Engineer: The target is a rubredoxin-like domain-containing protein.

Target sequence: MNEYKLYKCQICGDPYLGDDAPINCPYCGAKKHYFVDAHDYVNKFEQENNFSREEQDNFKAALDIEIGNASFYKAAAESSAEDIHKWLFKALMKVESEHASIFSKHLKIIKPALFDVEASTDGEVNLQESHRREQIAIESYREFAEAATSPRAREVFSALVEIENDHLGLED

Starting minibinder: KTKKDKAKAIIKMLAGKIYEEANEELEEIFAPEEVDEEKLKELMDKVFEYNDEMDEERKEKFQ

Computed backbone of the complex, before any changes:
Amino acid sequence: MNEYKLYKCQICGDPYLGDDAPINCPYCGAKKHYFVDAHDYVNKFEQENNFSREEQDNFKAALDIEIGNASFYKAAAESSAEDIHKWLFKALMKVESEHASIFSKHLKIIKPALFDVEASTDGEVNLQESHRREQIAIESYREFAEAATSPRAREVFSALVEIENDHLGLED
Amino acid sequence: KTKKDKAKAIIKMLAGKIYEEANEELEEIFAPEEVDEEKLKELMDKVFEYNDEMDEERKEKFQ
């Protein structure tokens, strides 16, 4: 007997209604183990996190990375000639946009708008640029996680390292 | 990675519950060595539609 339960992702805070938590959060990509029963959910956007100045600066840098990547993926989805590339970049754009929301909420600002970026009509060229961007994100978020002094900042950056590594694997 | 592998990964990203609950439709599309492009496109349209519906439900139900 499978009854639906309400889960929440501890990374992005988004709800999921189902008989079990999903393999990945369909909004931010976080692994299944970040889901909790909604009754156990702690809203870490509204708790007192006491982010250091370095952590705030790192959130700002991460937000810039996510907005830039989402902007590129939007352009790549629109420009790539083949459907498989259009689908991939549209999916990546949606996830990166959710990551930008996470950082904007912690910074207590309105999420910046995406901006115009040029992308190739050749989806393989766009995959090369995607790989480069994902590697930069992984390196940056690994460093930010290592520098983090608050539990929440370390948790968010660590989760995103995992998510960006999943994205990198899509190109292989 | 093959197109098939990439499509599976996109489904996992956006609609993991469907992927976990693999059914005859997923098997029919992905079992052949070469995928039927029209069926794959129909599946991907459903995946994005499912993800969009979840996003709309999230905004309405949990604001």

Analyst: All structures and binding changes discussed here are computational predictions, not experimental observations.

Engineer: What happens with Leu40 to Lys, in the binder's third helix?

Analyst: Computed binding goes down sharply. Leu40 rests against the target's Trp87, and with lysine there is no reliable binding pose. A charge is probably a poor substitute for a nonpolar side chain beside that ring.

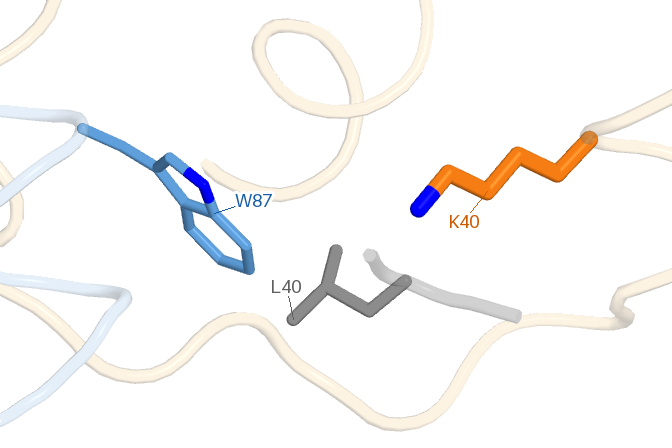
Leu40 to Lys, overlaid on the earlier pose near target Trp87, with the old side chain gray, the new one orange and the target blue. Only one of the repeated predictions is pictured each time, with dashes for its possible hydrogen bonds; a bond that most other predictions lack is treated as absent in the text.

Engineer: And Ile10 to Val, in the first helix?

Analyst: Predicted affinity is essentially unchanged. Valine keeps isoleucine's contacts with target Trp87 and Leu88, so a slightly smaller branched side chain seems sufficient. The starting design remains the current lead.

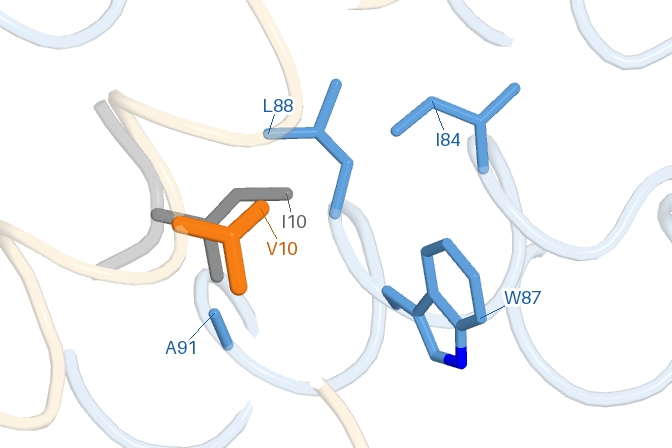
Ile10 to Val, with target Ile84, Trp87, Leu88 and Ala91.

Engineer: How about Leu40 to Glu together with Arg58 to Gln?

Analyst: That variant is far inferior by the score and cannot be placed with confidence. It puts a charge where Leu40 meets target Trp87, and removes the third-helix arginine that forms salt bridges with target Asp14 and Glu98. Either change could be responsible.

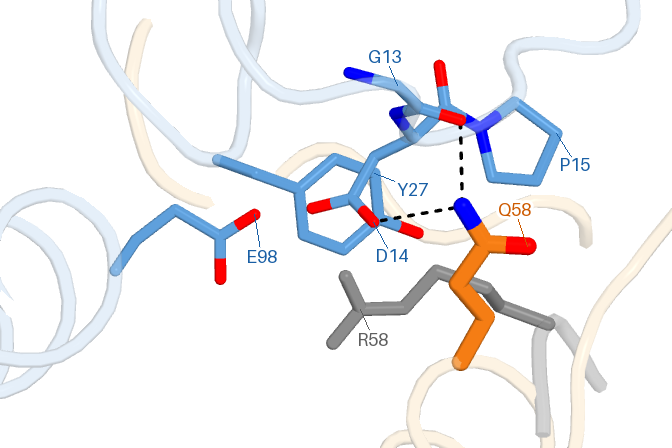
Arg58 to Gln, with target Asp14, Pro15, Tyr27 and Glu98.

Engineer: What does Asn51 to Ser do in the third helix?

Analyst: Computed binding holds steady. Asn51 hydrogen-bonds to the target's Pro26 backbone and Lys94, whereas serine only grazes Lys94. Those bonds apparently bring little net benefit, perhaps because water can satisfy the same groups.

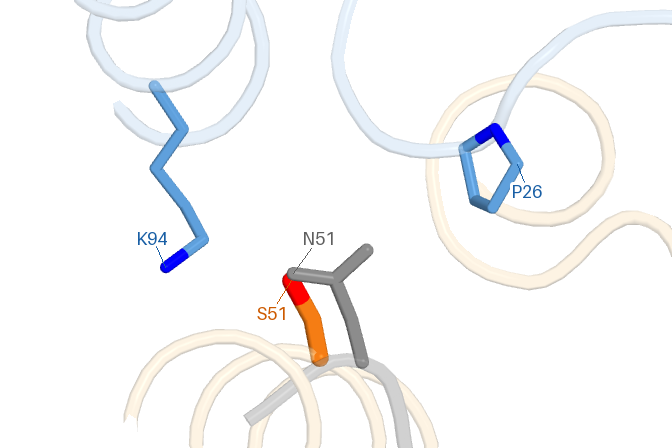
Asn51 to Ser, with target Pro26 and Lys94.

Engineer: What about Met13 to Phe in the first helix, with Glu21 to Leu in the second?

Analyst: Predicted affinity decreases greatly, leaving no trustworthy pose. Met13 fits against target Ala91, Val95 and Leu170, where a rigid ring may be hard to accommodate. Replacing Glu21 should ease repulsion from target Asp19, but the two effects cannot be separated.

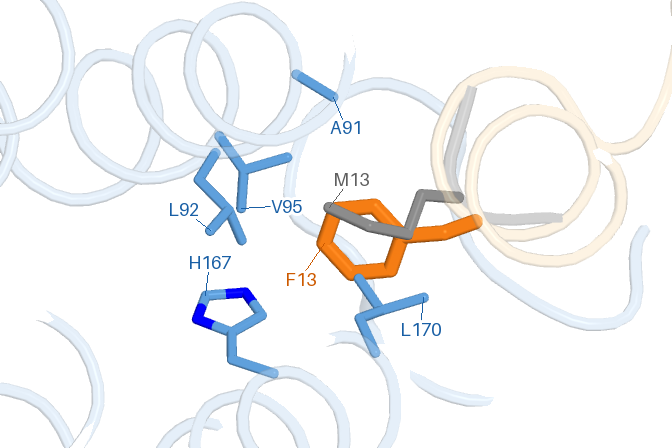
Met13 to Phe, with target Ala91, Leu92, Val95 and Leu170.

Engineer: And Ile10 to Lys?

Analyst: Computed binding goes down steeply. Isoleucine's packing against target Trp87 and Leu88 gives way to an uncertain pose. Since valine is tolerated, the likely problem is a long, charged side chain in a hydrophobic patch.

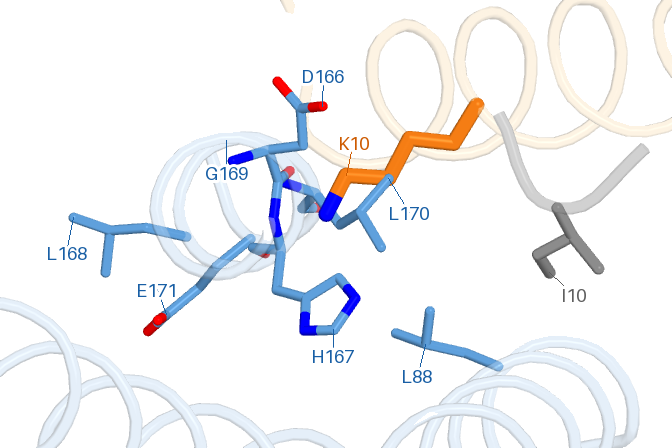
Ile10 to Lys, overlaid on the earlier pose, with target Leu88, Leu170 and Glu171.

Engineer: How does Asn51 to Tyr fare?

Analyst: It is about level with the current lead by the score. Tyrosine trades asparagine's hydrogen bonds for packing against target Tyr27 and Lys94. There seems to be room for a ring, though this one earns nothing extra.

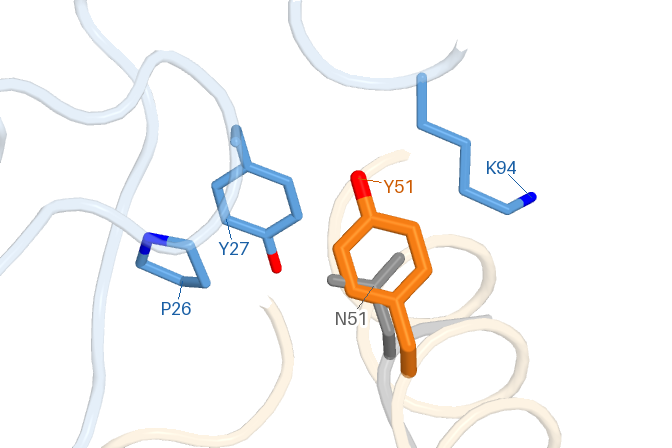
Asn51 to Tyr, with target Pro26, Tyr27 and Lys94.

Engineer: And Asn51 to His?

Analyst: Predicted affinity increases, and this variant becomes the current lead. Histidine gives up the hydrogen bond to target Lys94, but keeps the one to the Pro26 backbone and adds contact with Tyr27. A compact ring that can also donate a hydrogen bond may suit this spot.

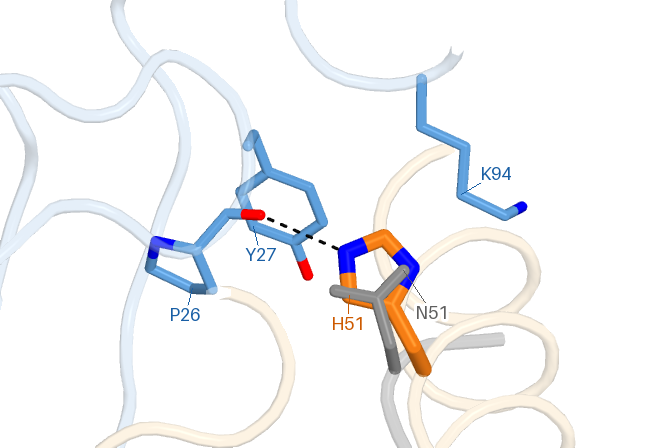
Asn51 to His, with target Pro26, Tyr27 and Lys94.

Engineer: What comes of Met44 to Gln, in the third helix?

Analyst: Computed binding goes down a long way. Met44 lies against target Trp87, one helical turn from the binder's Leu40, and the variant has no dependable pose. Glutamine is similar in length, which points to its polar amide as the trouble.

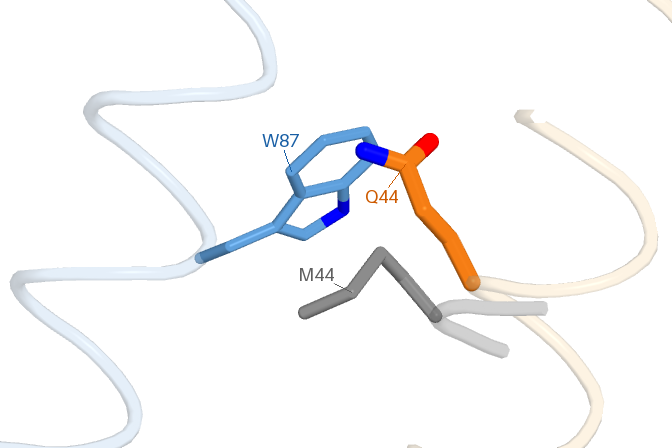
Met44 to Gln, overlaid on the earlier pose, with target Trp87.

Engineer: What about Ala7 to Leu plus Ile10 to Met, both in the first helix?

Analyst: The pair is inferior by the score. Ala7 hardly reaches target Ile84, while leucine contacts Ile84 and His85. Methionine keeps target Leu88 but leaves Trp87 for Leu170 and Glu171. The binder shifts, pulling its Lys3 and Lys6 off target Ile84 and its Met13 off Ala91. The combined bulk may unseat the helix, though neither change can be blamed alone.

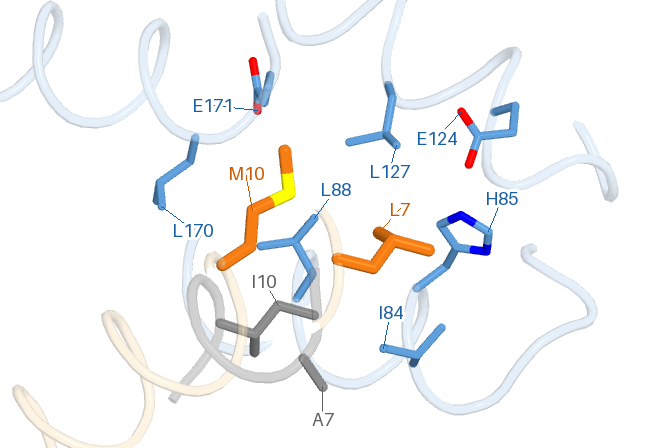
Ala7 to Leu and Ile10 to Met, with the old binder overlaid on the new pose near target Ile84, His85, Leu88 and Leu170.

Engineer: And Lys3 to Met, near the start of that helix?

Analyst: Predicted affinity stays about the same, so Lys3 is kept. Both side chains touch target Ile84, and lysine's hydrocarbon stem presumably serves as well as methionine here.

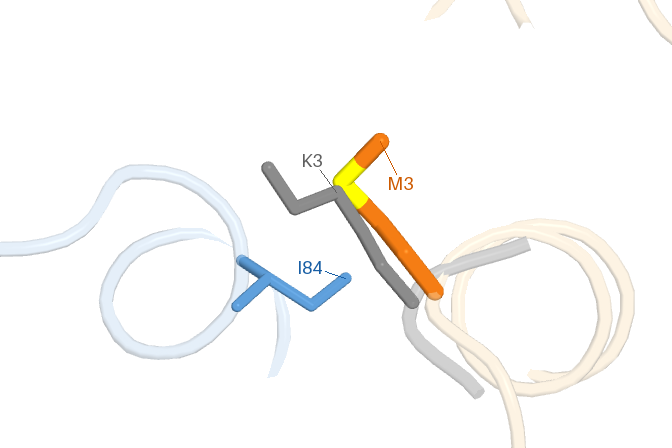
Lys3 to Met, with target Ile84.

Engineer: How about Asp55 to Val in the third helix, with Phe62 to Tyr in the tail beyond it?

Analyst: Computed binding goes up substantially, and both changes join the current lead. The partners stay the same: target Tyr27 for position 55, and target Leu6 and Pro15 for position 62. The binder's His51 even loses contact with Tyr27, so the contacts alone don't explain the gain. Valine may suit an aromatic neighbor better than a carboxylate does, but tyrosine's added hydroxyl could also matter.

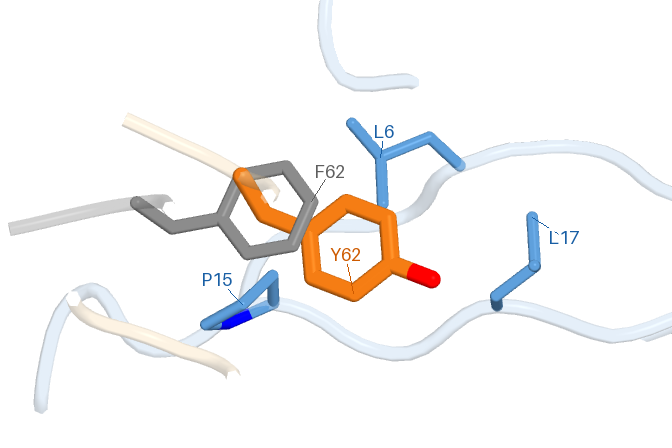
Phe62 to Tyr, with target Leu6, Pro15 and Leu17.

Engineer: What does Ile18 to Gly do, in the loop after the first helix?

Analyst: By the score it is roughly a tie, and Ile18 stays. Packing against the target's Tyr16 and Gly18 is replaced by a hydrogen bond from the binder's backbone to Tyr16. Meanwhile, binder Met13 swaps target Leu92 for Leu170. These exchanges may cancel out.

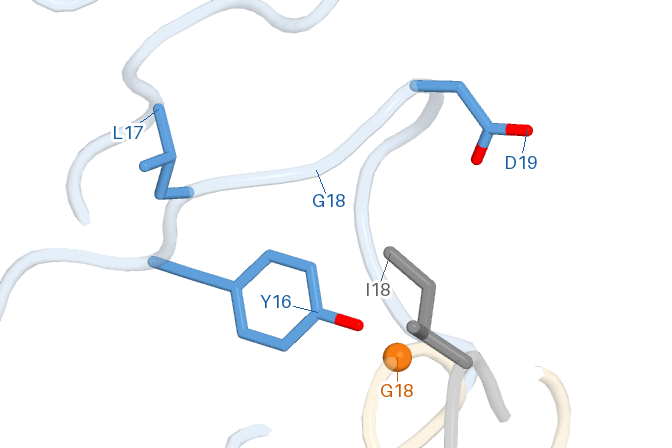
Ile18 to Gly, with target Tyr16, Leu17, Gly18 and Asp19.

Engineer: And His51 to Trp?

Analyst: Predicted affinity decreases. In the current lead, histidine leans on target Lys94. Tryptophan keeps that contact, reaches Glu98 and hydrogen-bonds to the Pro26 backbone, so lost contacts are not the explanation. Its larger ring may be awkward beside those charged target residues.

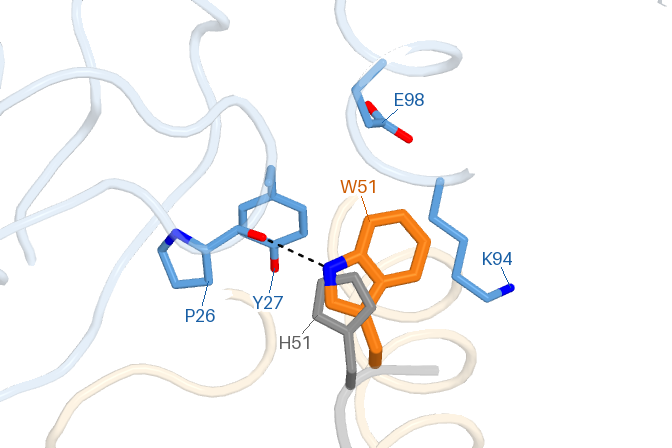
His51 to Trp, with target Pro26, Tyr27, Lys94 and Glu98.

Engineer: What about Ala9 to Ile, in the first helix?

Analyst: Computed binding hardly moves, so Ala9 remains. Isoleucine turns a glancing contact with target Leu170 into fuller packing. The binder's Lys1 also meets Leu170, and its Lys6 gains a salt bridge to target Glu124, yet these additions bring no evident benefit.

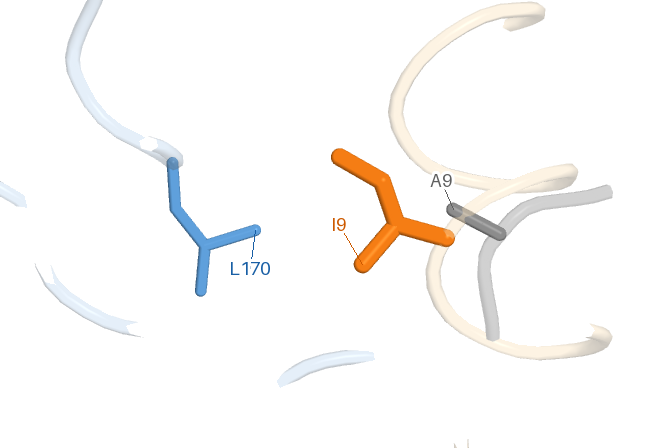
Ala9 to Ile, with target Leu170.

Engineer: And Lys6 to Leu, in the same helix?

Analyst: This variant is superior by the score and becomes the current lead. Lysine contacts target Ile84, while leucine spans Ile84 and Leu88. It probably extends the hydrophobic face next to binder Ile10 while removing a charge from its edge.

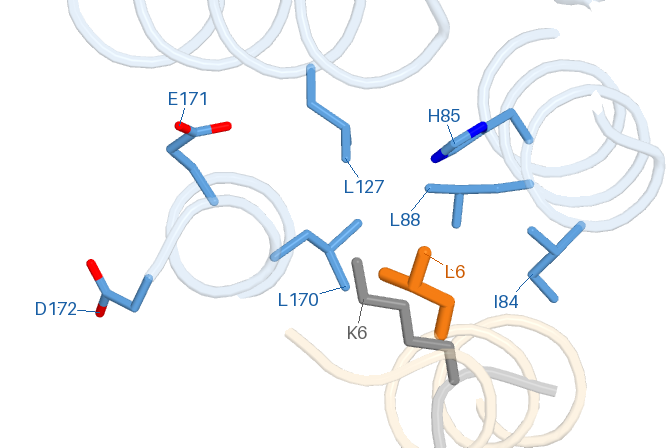
Lys6 to Leu, with target Ile84, His85, Leu88 and Leu170.

Engineer: How does Leu40 to Met fare?

Analyst: Predicted affinity decreases, and Leu40 stays. Both residues lie against target Trp87, so the contacts don't distinguish them. Methionine retains a pose, unlike the variants with a charge here, but its flexible chain may fit less snugly than branched leucine.

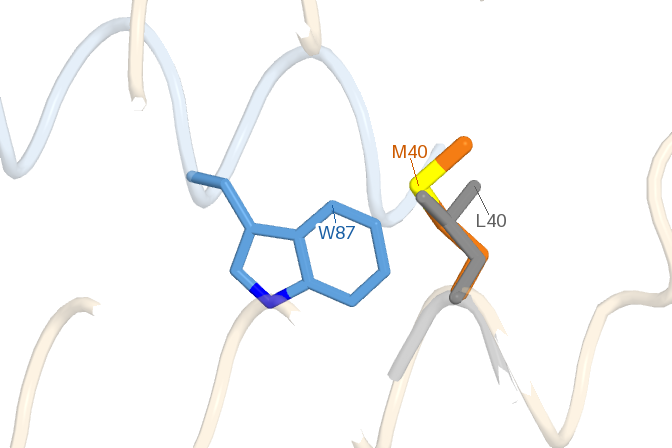
Leu40 to Met, with target Trp87.

Engineer: Which design is best overall?

Analyst: The one carrying Lys6 to Leu, Asn51 to His, Asp55 to Val and Phe62 to Tyr. Its computed binding is far above that of the start, and its interface is confidently predicted.

Final sequence: KTKKDLAKAIIKMLAGKIYEEANEELEEIFAPEEVDEEKLKELMDKVFEYHDEMVEERKEKYQ

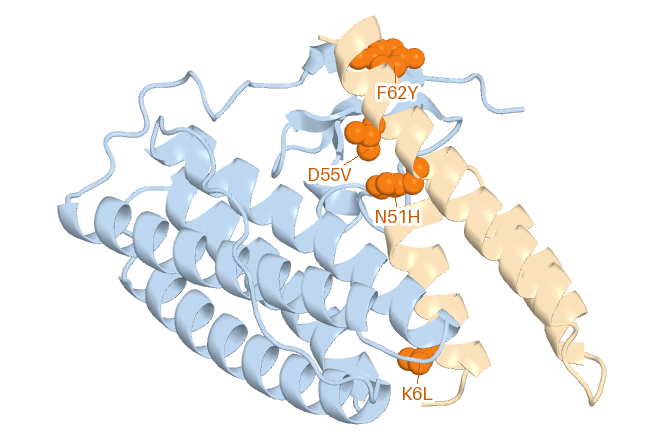
The final complex, with the target pale blue, the binder pale orange and the side chains that differ from the start as orange spheres.

Engineer: What does this target want from a binder?

Analyst: The predictions favor a hydrophobic face over the target helix bearing Ile84, Trp87, Leu88 and Ala91. The binder supplies it through Leu6, Ile10, Met13 and Leu14 on its first helix, and Leu40, Met44 and Phe48 on its third. Position 10 accepts valine, while position 40 does best with leucine.

Around target Pro15, Pro26 and Tyr27, they favor a compact, hydrogen-bonding histidine at binder position 51, and Val55 and Tyr62 as a pair, alongside the retained Met54. The best design also keeps complementary charges: binder Asp52 meets target Lys94, and binder Arg58 meets target Asp14 and Glu98, though neither is tested alone.

They argue against charge at binder positions 10 and 40, a polar side chain at 44, tryptophan at 51, and enlarging 7 and 10 together. Extra contacts alone do not reliably raise predicted affinity, and the nonpolar packing around target Trp87 appears to be the feature most worth protecting.